# Designing a minibinder against a HicB family antitoxin

The target is a toxin-antitoxin system HicB family antitoxin from Acidimicrobiales.

Target sequence: MHLRPIINAVESALTAQGAVAGGDPAVEEAIEHLVRATGPALRQAALDLAEQAAAEVRAQLADRTVDVVLVDGEPSLRITDAPPSSDPSNEDLDARITLRITPSLKSLVEDAAEAAGASVNGWVLDALSKRANKASGNRGFRTTDSFDL

Starting binder sequence: SLINLKTLITILKEMAEATIDEIKEVYEKSGGDLRKLEIFKELAPKFLEETFEVVKKKLGGIDEEEEEIAKEVLKALIEEVLKEIEKLEKENQ

Predicted starting complex, target first:
Amino acid sequence: MHLRPIINAVESALTAQGAVAGGDPAVEEAIEHLVRATGPALRQAALDLAEQAAAEVRAQLADRTVDVVLVDGEPSLRITDAPPSSDPSNEDLDARITLRITPSLKSLVEDAAEAAGASVNGWVLDALSKRANKASGNRGFRTTDSFDL
Amino acid sequence: SLINLKTLITILKEMAEATIDEIKEVYEKSGGDLRKLEIFKELAPKFLEETFEVVKKKLGGIDEEEEEIAKEVLKALIEEVLKEIEKLEKENQ
């Protein structure tokens, strides 16, 4: 929705009503205050509508993230492919699993994380999530291989 | 369309809220000048009614049933603005 033409139309119509008021300075001042409120109010309405639209899209696109962003000062929706709530790696990291691993495995994981441009913790969490999702048949990037290990 | 009805209603709600906020600010900065509230009681309904007509025309696609719903919302919002003005009049006697 293009806000500027709507804002201009409302402001023009209200200002025209002030001109008909016959030049009473107190009435003209009051009209100017109300006209100045128009732009901010319509911008807030556009943001409210965009957030409502984003919520409706999120309800229908479970494997996407939907955000409201400003493009040239106007609200727009940005849709990204990351699954936000069905991927355990995106939750708060409040649980702990303690593992003891060989030094050679630790080095391999550190090298793999560096090659992927990720932290060691992030790399491990992603790998565990993919393995767990493969076993569960959950949404996301599951392969169809049936090999259980 | 229901999308255009929702848009019109959302704009009216935000305009009413902004109108109330502006009236309060002007009244407070004036040191409690009751004449300003009298002027706003006359202007605010006309302001919201004109906003309704202009936005309805710009959006289009609002049928008679949808328009009646929006008019009931407009009426309720005008009543809310006038009640807020009356509250200010009573608080600063």
């Amino acid at each position: 929705m293009h806000l500027r033409p709507i804002i201009n139309a409302v402001e023009s119509a209200l200002t025209a009503q002030g001109a008909v008021a016959g030049g009473d300075p107190a009435v003209e001042e009051a009209i100017e205050h109300l006209v100045r409120a128009t732009g901010p109010a319509l911008r807030q309405a556009a943001l409210d509508l965009a957030e409502q639209a984003a919520a409706e899209v999120r309800a229908q696109l479970a494997d996407r993230t939907v955000d409201v962003v400003l493009v040239d000062g106007e609200p727009s929706l940005r849709i990204t492919d990351a699954p936000p709530s069905s991927d355990p790696s995106n939750e708060d990291l409040d649980a702990r699993i303690t593992l003891r691993i060989t030094p050679s495995l630790k080095s391999l994981v550190e090298d793999a994380a560096e090659a992927a441009g990720a932290s060691v913790n992030g790399w491990v969490l992603d790998a565990l999530s993919k393995r767990a999702n493969k076993a569960s048949g959950n949404r996301g990037f599951r392969t169809t291989d049936s090999f259980d290990l | 369309s229901l999308i255009n009805l929702k848009t019109l209603i959302t704009i009216l709600k935000e305009m009413a809220e902004a109108t109330i906020d502006e009236i309060k600010e002007v009244y407070e900065k004036s040191g409690g000048d009751l004449r300003k509230l009298e002027i706003f009681k006359e202007l605010a309904p006309k302001f919201l009614e004109e906003t309704f007509e202009v936005v309805k025309k710009k959006l289009g696609g609002i049928d008679e049933e949808e328009e009646e719903i929006a008019k009931e919302v407009l009426k309720a919002l005008i009543e809310e603005v006038l009640k807020e003005i009356e509250k200010l009049e009573k608080e600063n006697q």

All structures and binding effects described here are computed predictions rather than measurements.

## Round 1: T10I, I39M, L43A

In the binder's first helix, T10 rests on target A45 and L49. In its second, I39 meets target A26 and V27, and L43 covers target V27, A30 and I31. After these mutations, how well does the design bind?

Result: Probably less well, the prediction says, so the starting design remains the baseline. I10 keeps its partners, M39 shifts to target A26, E29 and A30, and A43 reaches only A30. Lost hydrophobic coverage at position 43 may contribute.

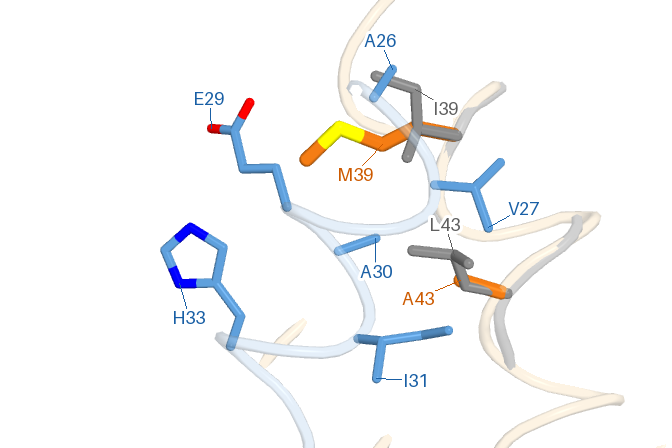
I39M and L43A near target V27, A30 and I31, with the old binder laid onto the new pose (old side chains gray, new orange, target blue). These views use one predicted model apiece and draw its polar contacts as dashes; the text follows the consensus of the predictions, so the two can differ.

## Round 2: E22M, T51S, L59M

Binder E22 hydrogen-bonds to target H33, T51 grazes target V10 and L14, and L59 has no steady partner. Would these mutations disrupt binding?

Result: Yes, predicted binding weakens. M22 lies against target H33 and L34 without the hydrogen bond, and binder L43 loses its packing. These losses may add up.

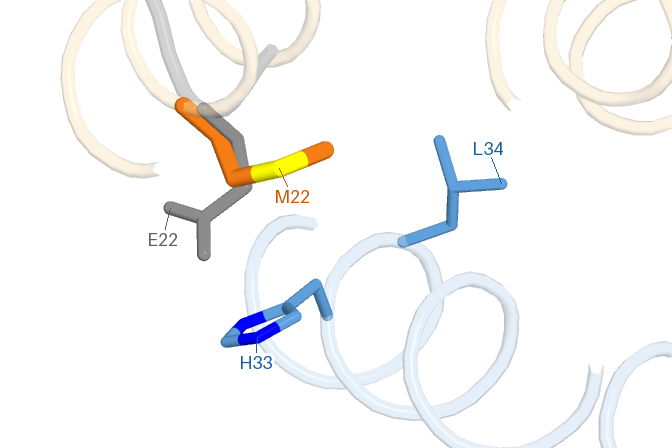
E22M beside target H33 and L34.

## Round 3: M15Y, E22S, V26S

Binder M15 sits on target T38 and A41, while E22 and V26 share target H33. Judge this variant: does binding drop?

Result: No, it is predicted to hold steady, and the baseline stays. Y15 adds contact with target A37 and hydrogen-bonds to the L34 backbone. Both serines still reach target H33, S22 through hydrogen bonds, so small polar residues seem acceptable there.

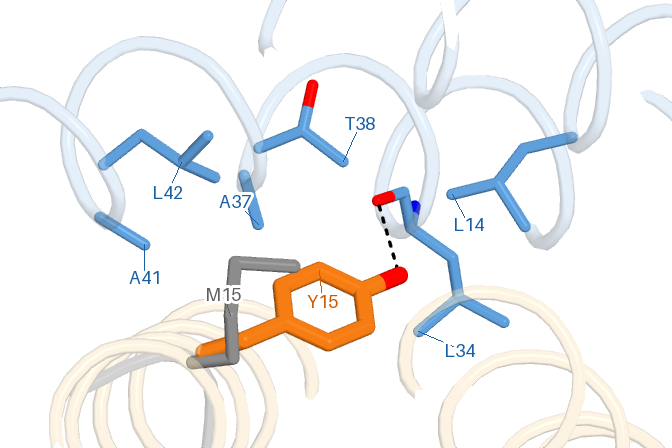
M15Y among target L34, A37, T38 and A41.

## Round 4: T7V, E22H, K46Y

Binder T7 touches target L49, E22 bonds to target H33, and K46 brushes target Q17. How well does the mutated design bind?

Result: It is expected to bind less well. V7 retains its contact, Y46 finds no steady partner, and H22 trades target H33 for A37. Leaving H33 is one possible cost.

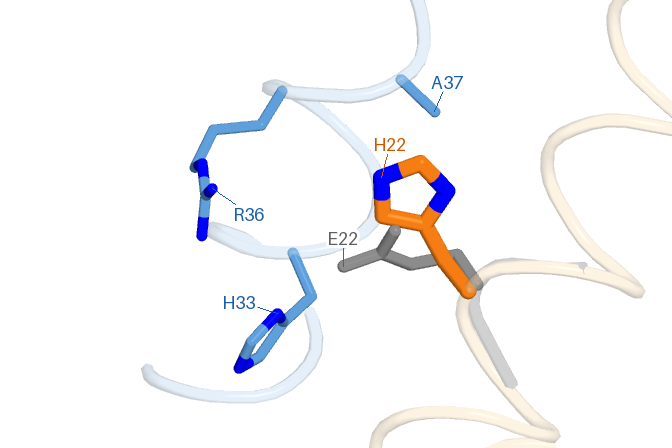
E22H near target H33, R36 and A37.

## Round 5: M15R, E22K, E50I

Binder M15 contacts target T38 and A41, and E22 bonds to target H33. E50 lies across target A13 and L14 and hydrogen-bonds to Q17. Would these mutations disrupt binding?

Result: No, modelled binding looks undisturbed, and the baseline is unchanged. R15 exchanges its packing for a hydrogen bond to the backbone of target L34. K22 and I50 keep their neighbors without the old hydrogen bonds, suggesting neither bond is indispensable.

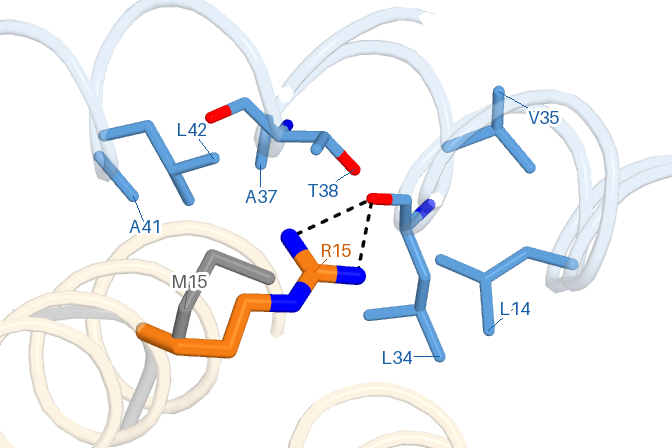
M15R near target L34, T38 and A41.

## Round 6: I3Q, E14H, E50I

Binder I3 makes no steady contact. E14 touches target A41, Q44 and A45, close to the like-charged D48, while E50 meets target A13, L14 and Q17. Does binding drop in this variant?

Result: No, predicted binding climbs, and all three mutations enter the baseline. H14 hydrogen-bonds to target D48, and binder T10 gains target D48 and Q52. Q3 stays off the interface, and I50 preserves its packing. Replacing charge repulsion with a hydrogen bond is a plausible explanation, though E14H is not tested alone.

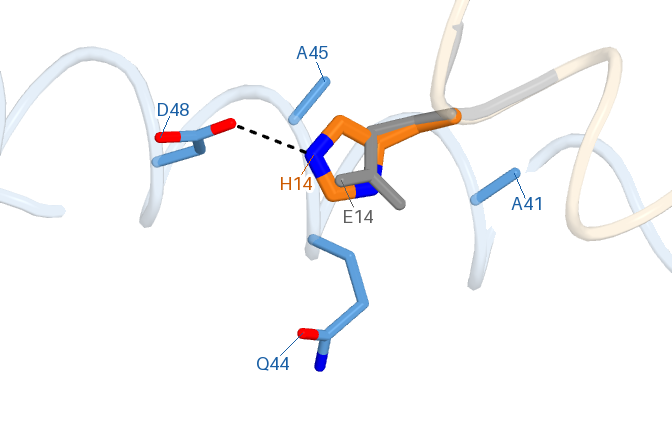
E14H with target A41, Q44, A45 and D48.

## Round 7: I11F, A18G, F47A

Binder I11 touches target L42, A18 skims target A37 and A41, and F47 rests on target L14 and L34. After these mutations, how well does the design bind?

Result: Better than before, by prediction, making this the new baseline. F11 spans target M1, L3, I6, L42, A45 and L49, while G18 and A47 hardly reach the target. The new ring appears to fill a hydrophobic pocket, and the smaller residues may let the helices settle, but their contributions cannot be separated.

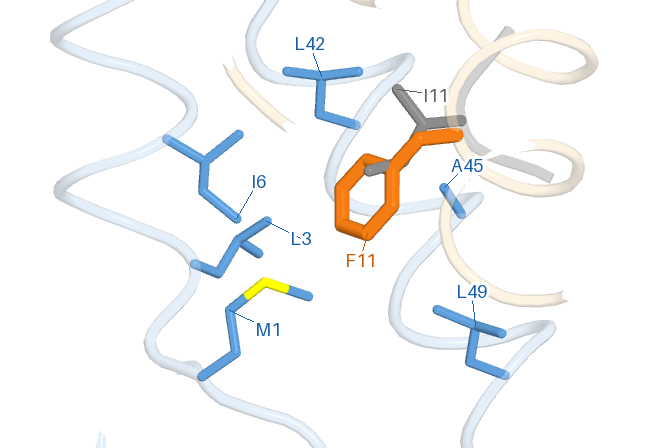
I11F among target M1, L3, I6, L42, A45 and L49.

## Round 8: F11H, T19S, E22D

Binder F11 occupies that pocket, T19 grazes target L34, and E22 contacts target H33 and A37. Would these mutations disrupt binding?

Result: Yes, predicted binding is far worse. No reliable bound arrangement emerges, so the new contacts are unknown. Burying a polar histidine among hydrophobic side chains is a likely problem, although shortening residues 19 and 22 may also matter.

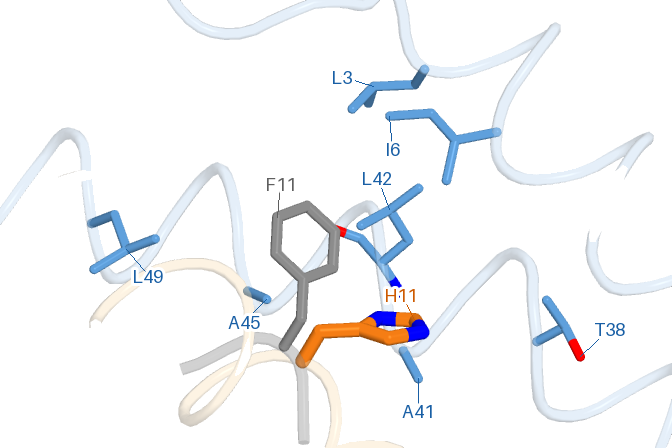
F11H with target L3, I6, L42 and L49.

## Round 9: T7A, T19I, L43V

Binder T7 meets target L49, T19 lies at the edge of target L34, and L43 covers target V27, A30 and I31. Judge this variant: does binding drop?

Result: No, computed binding holds steady, and the baseline stands. A7 keeps its partner, I19 engages target L34, and V43 retains only target I31. Packing gained at position 19 may offset that lost at 43.

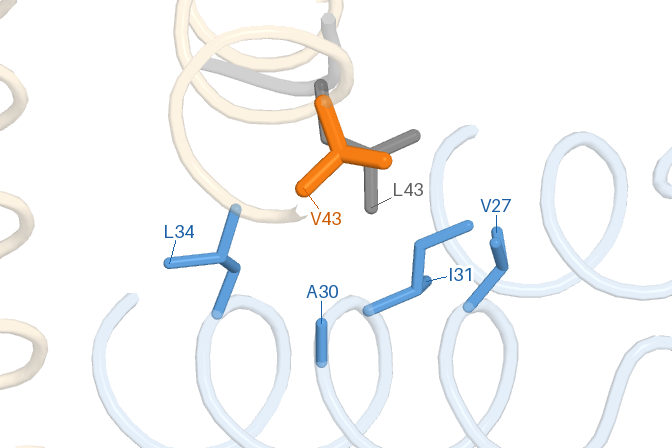
L43V near target V27, A30, I31 and L34.

## Round 10: M15L, I50K, K58A

Binder M15 now contacts target T38 and L42, I50 covers target V10, A13 and L14, and K58 lies along target P5 and I6. How well does this variant bind?

Result: The prediction is weaker binding. L15 and K50 make only glancing contact, and A58 keeps just target I6. A charged lysine probably suits the nonpolar patch poorly, though all three positions lose packing.

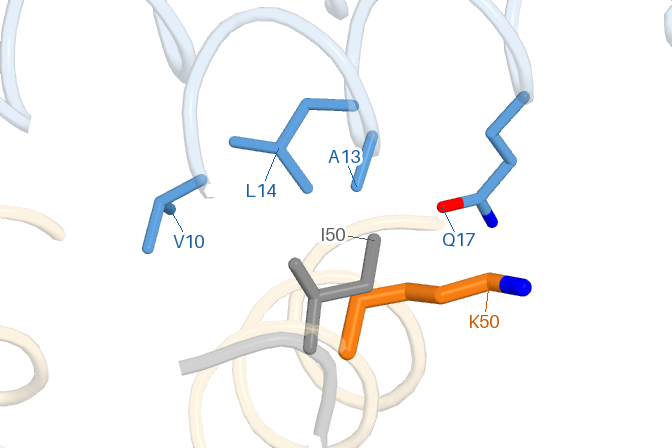
I50K facing target V10, A13, L14 and Q17.

## Round 11: G18V, R35W, I39W

Binder G18 sits near target A37 and A41, R35 lacks a steady partner, and I39 touches target A26 and V27. Would these bulkier residues disrupt binding?

Result: Yes, binding is expected to suffer. V18 presses on target A37 and A41, W35 grazes target A26, and W39 keeps the same partners. Binder F11, M15 and L43 each lose some packing, suggesting that added bulk shifts the helices.

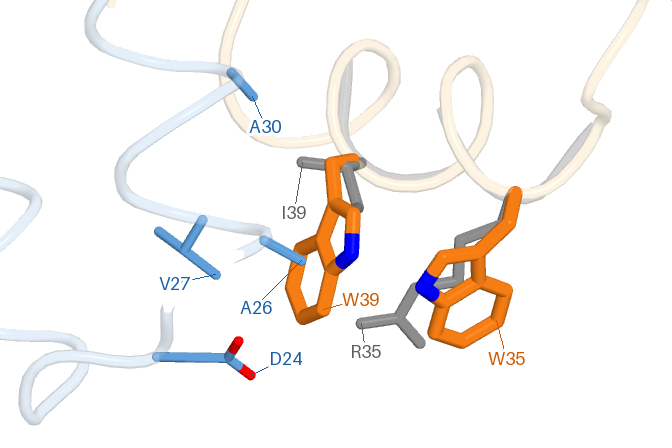
I39W and R35W near target D24, A26, V27 and A30.

## Round 12: F11L, H14M, M15H

Binder F11 fills the hydrophobic pocket, H14 bonds to target D48, and M15 meets target T38 and L42. Does binding drop with these mutations?

Result: Yes, modelled binding drops. L11 no longer reaches target L3, I6 or L49, and M14 loses the bond to target D48. H15 gains a hydrogen bond to target T38, apparently too little to compensate.

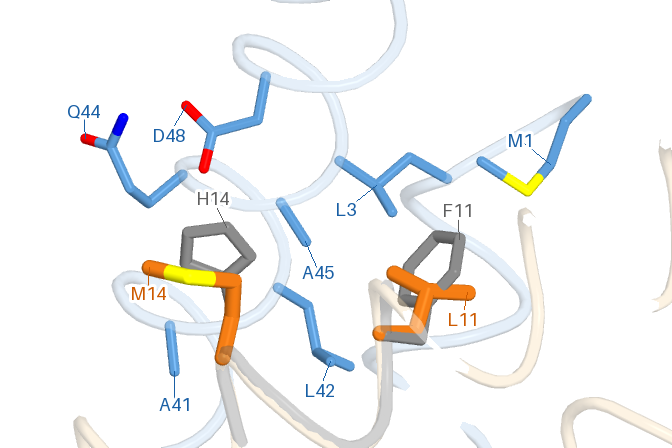
F11L and H14M with target M1, L42, Q44, A45 and D48.

## Round 13: K6S, M15S, I50R

Binder K6 forms a salt bridge with target E56, M15 touches target T38 and L42, and I50 covers target V10, A13 and L14. How well does the design bind after these mutations?

Result: Less well, according to the prediction. The salt bridge disappears, S15 scarcely reaches the target, and R50 keeps only target L14. Binder F11 also loses target I6 and L49, so reduced hydrophobic packing is a reasonable explanation.

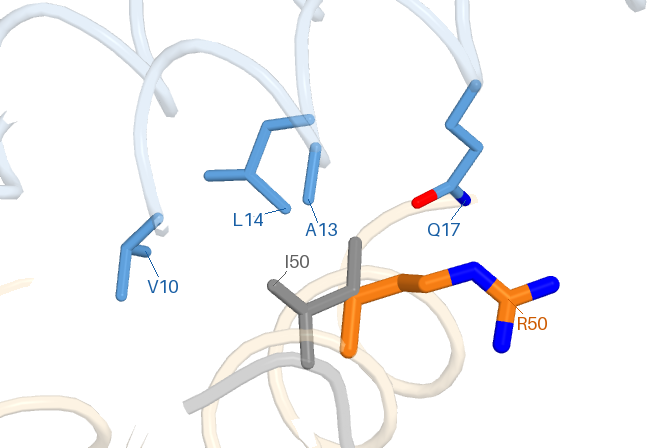
I50R facing target V10, A13, L14 and Q17.

## Round 14: K6S, F40M, L43M

Binder K6 pairs with target E56, F40 rests on target A30 and L34, and L43 meets target V27, A30 and I31. Would these mutations disrupt binding?

Result: No, predicted binding looks undisturbed, and the baseline is kept. M40 preserves its contacts and M43 holds target V27 and I31, so methionine seems an adequate hydrophobic substitute. The salt bridge is again absent, pointing toward positions 15 and 50 for the previous round's decline.

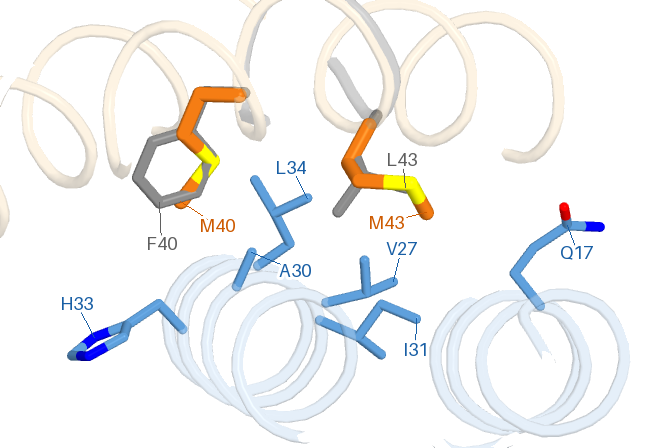
L43M and F40M near target V27, A30, I31 and L34.

## Round 15: G18F, E22Y, A47K

Binder G18 skims target A37 and A41, E22 bonds to target H33, and A47 brushes target L14 and L34. Judge this variant: does binding drop?

Result: Yes, it is predicted to drop. F18 reaches target P40, A41 and Q44, and Y22 lies on target H33, R36 and A37 without a hydrogen bond. K47 contacts target L14 and bonds to the L34 backbone. Crowding or a partly buried charge may outweigh the added contacts.

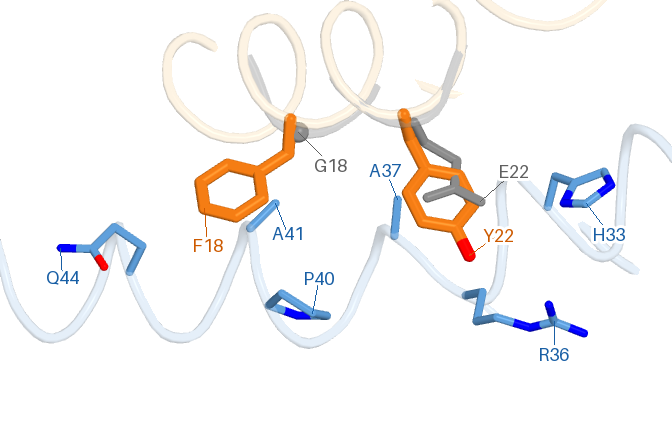
E22Y and G18F with target H33, R36, A37, P40, A41 and Q44.

## The final design

The best design comes from round 7 and carries I3Q, I11F, E14H, A18G, F47A and E50I. It is predicted to bind far better than the start, with a confidently modelled interface.

Final sequence: SLQNLKTLITFLKHMAEGTIDEIKEVYEKSGGDLRKLEIFKELAPKALEITFEVVKKKLGGIDEEEEEIAKEVLKALIEEVLKEIEKLEKENQ

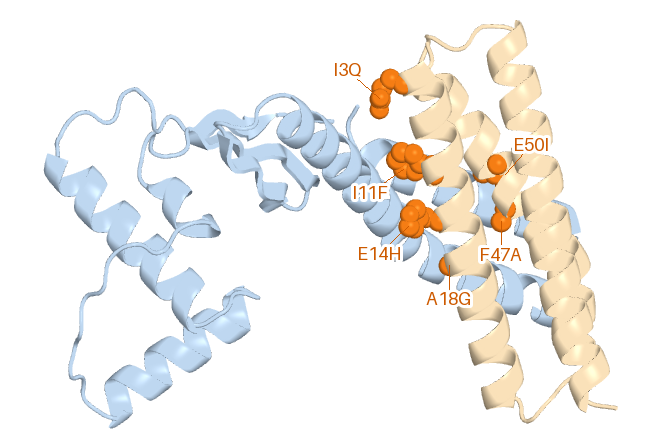
The final complex, with the target pale blue, the binder pale orange and mutated side chains as orange spheres.

## What this target wants from a binder

On the binder's first helix, the predictions favor phenylalanine at 11, filling the pocket around target L3, I6, L42 and L49, and histidine at 14, hydrogen-bonding to target D48. Position 15 appears to suit long side chains (methionine, tyrosine or arginine), position 18 a very small one, and position 22 a polar one that reaches target H33.

On the second helix, they favor isoleucine at 50 against target V10, A13 and L14, with nonpolar residues at 39, 40 and 43. Alanine suffices at 47 alongside F11.

Designs fare worse in the predictions with histidine or leucine at 11, lysine or arginine at 50, alanine at 43, lysine at 47, or extra bulk at 18. Because mutations arrive in groups, each of these preferences remains an inference.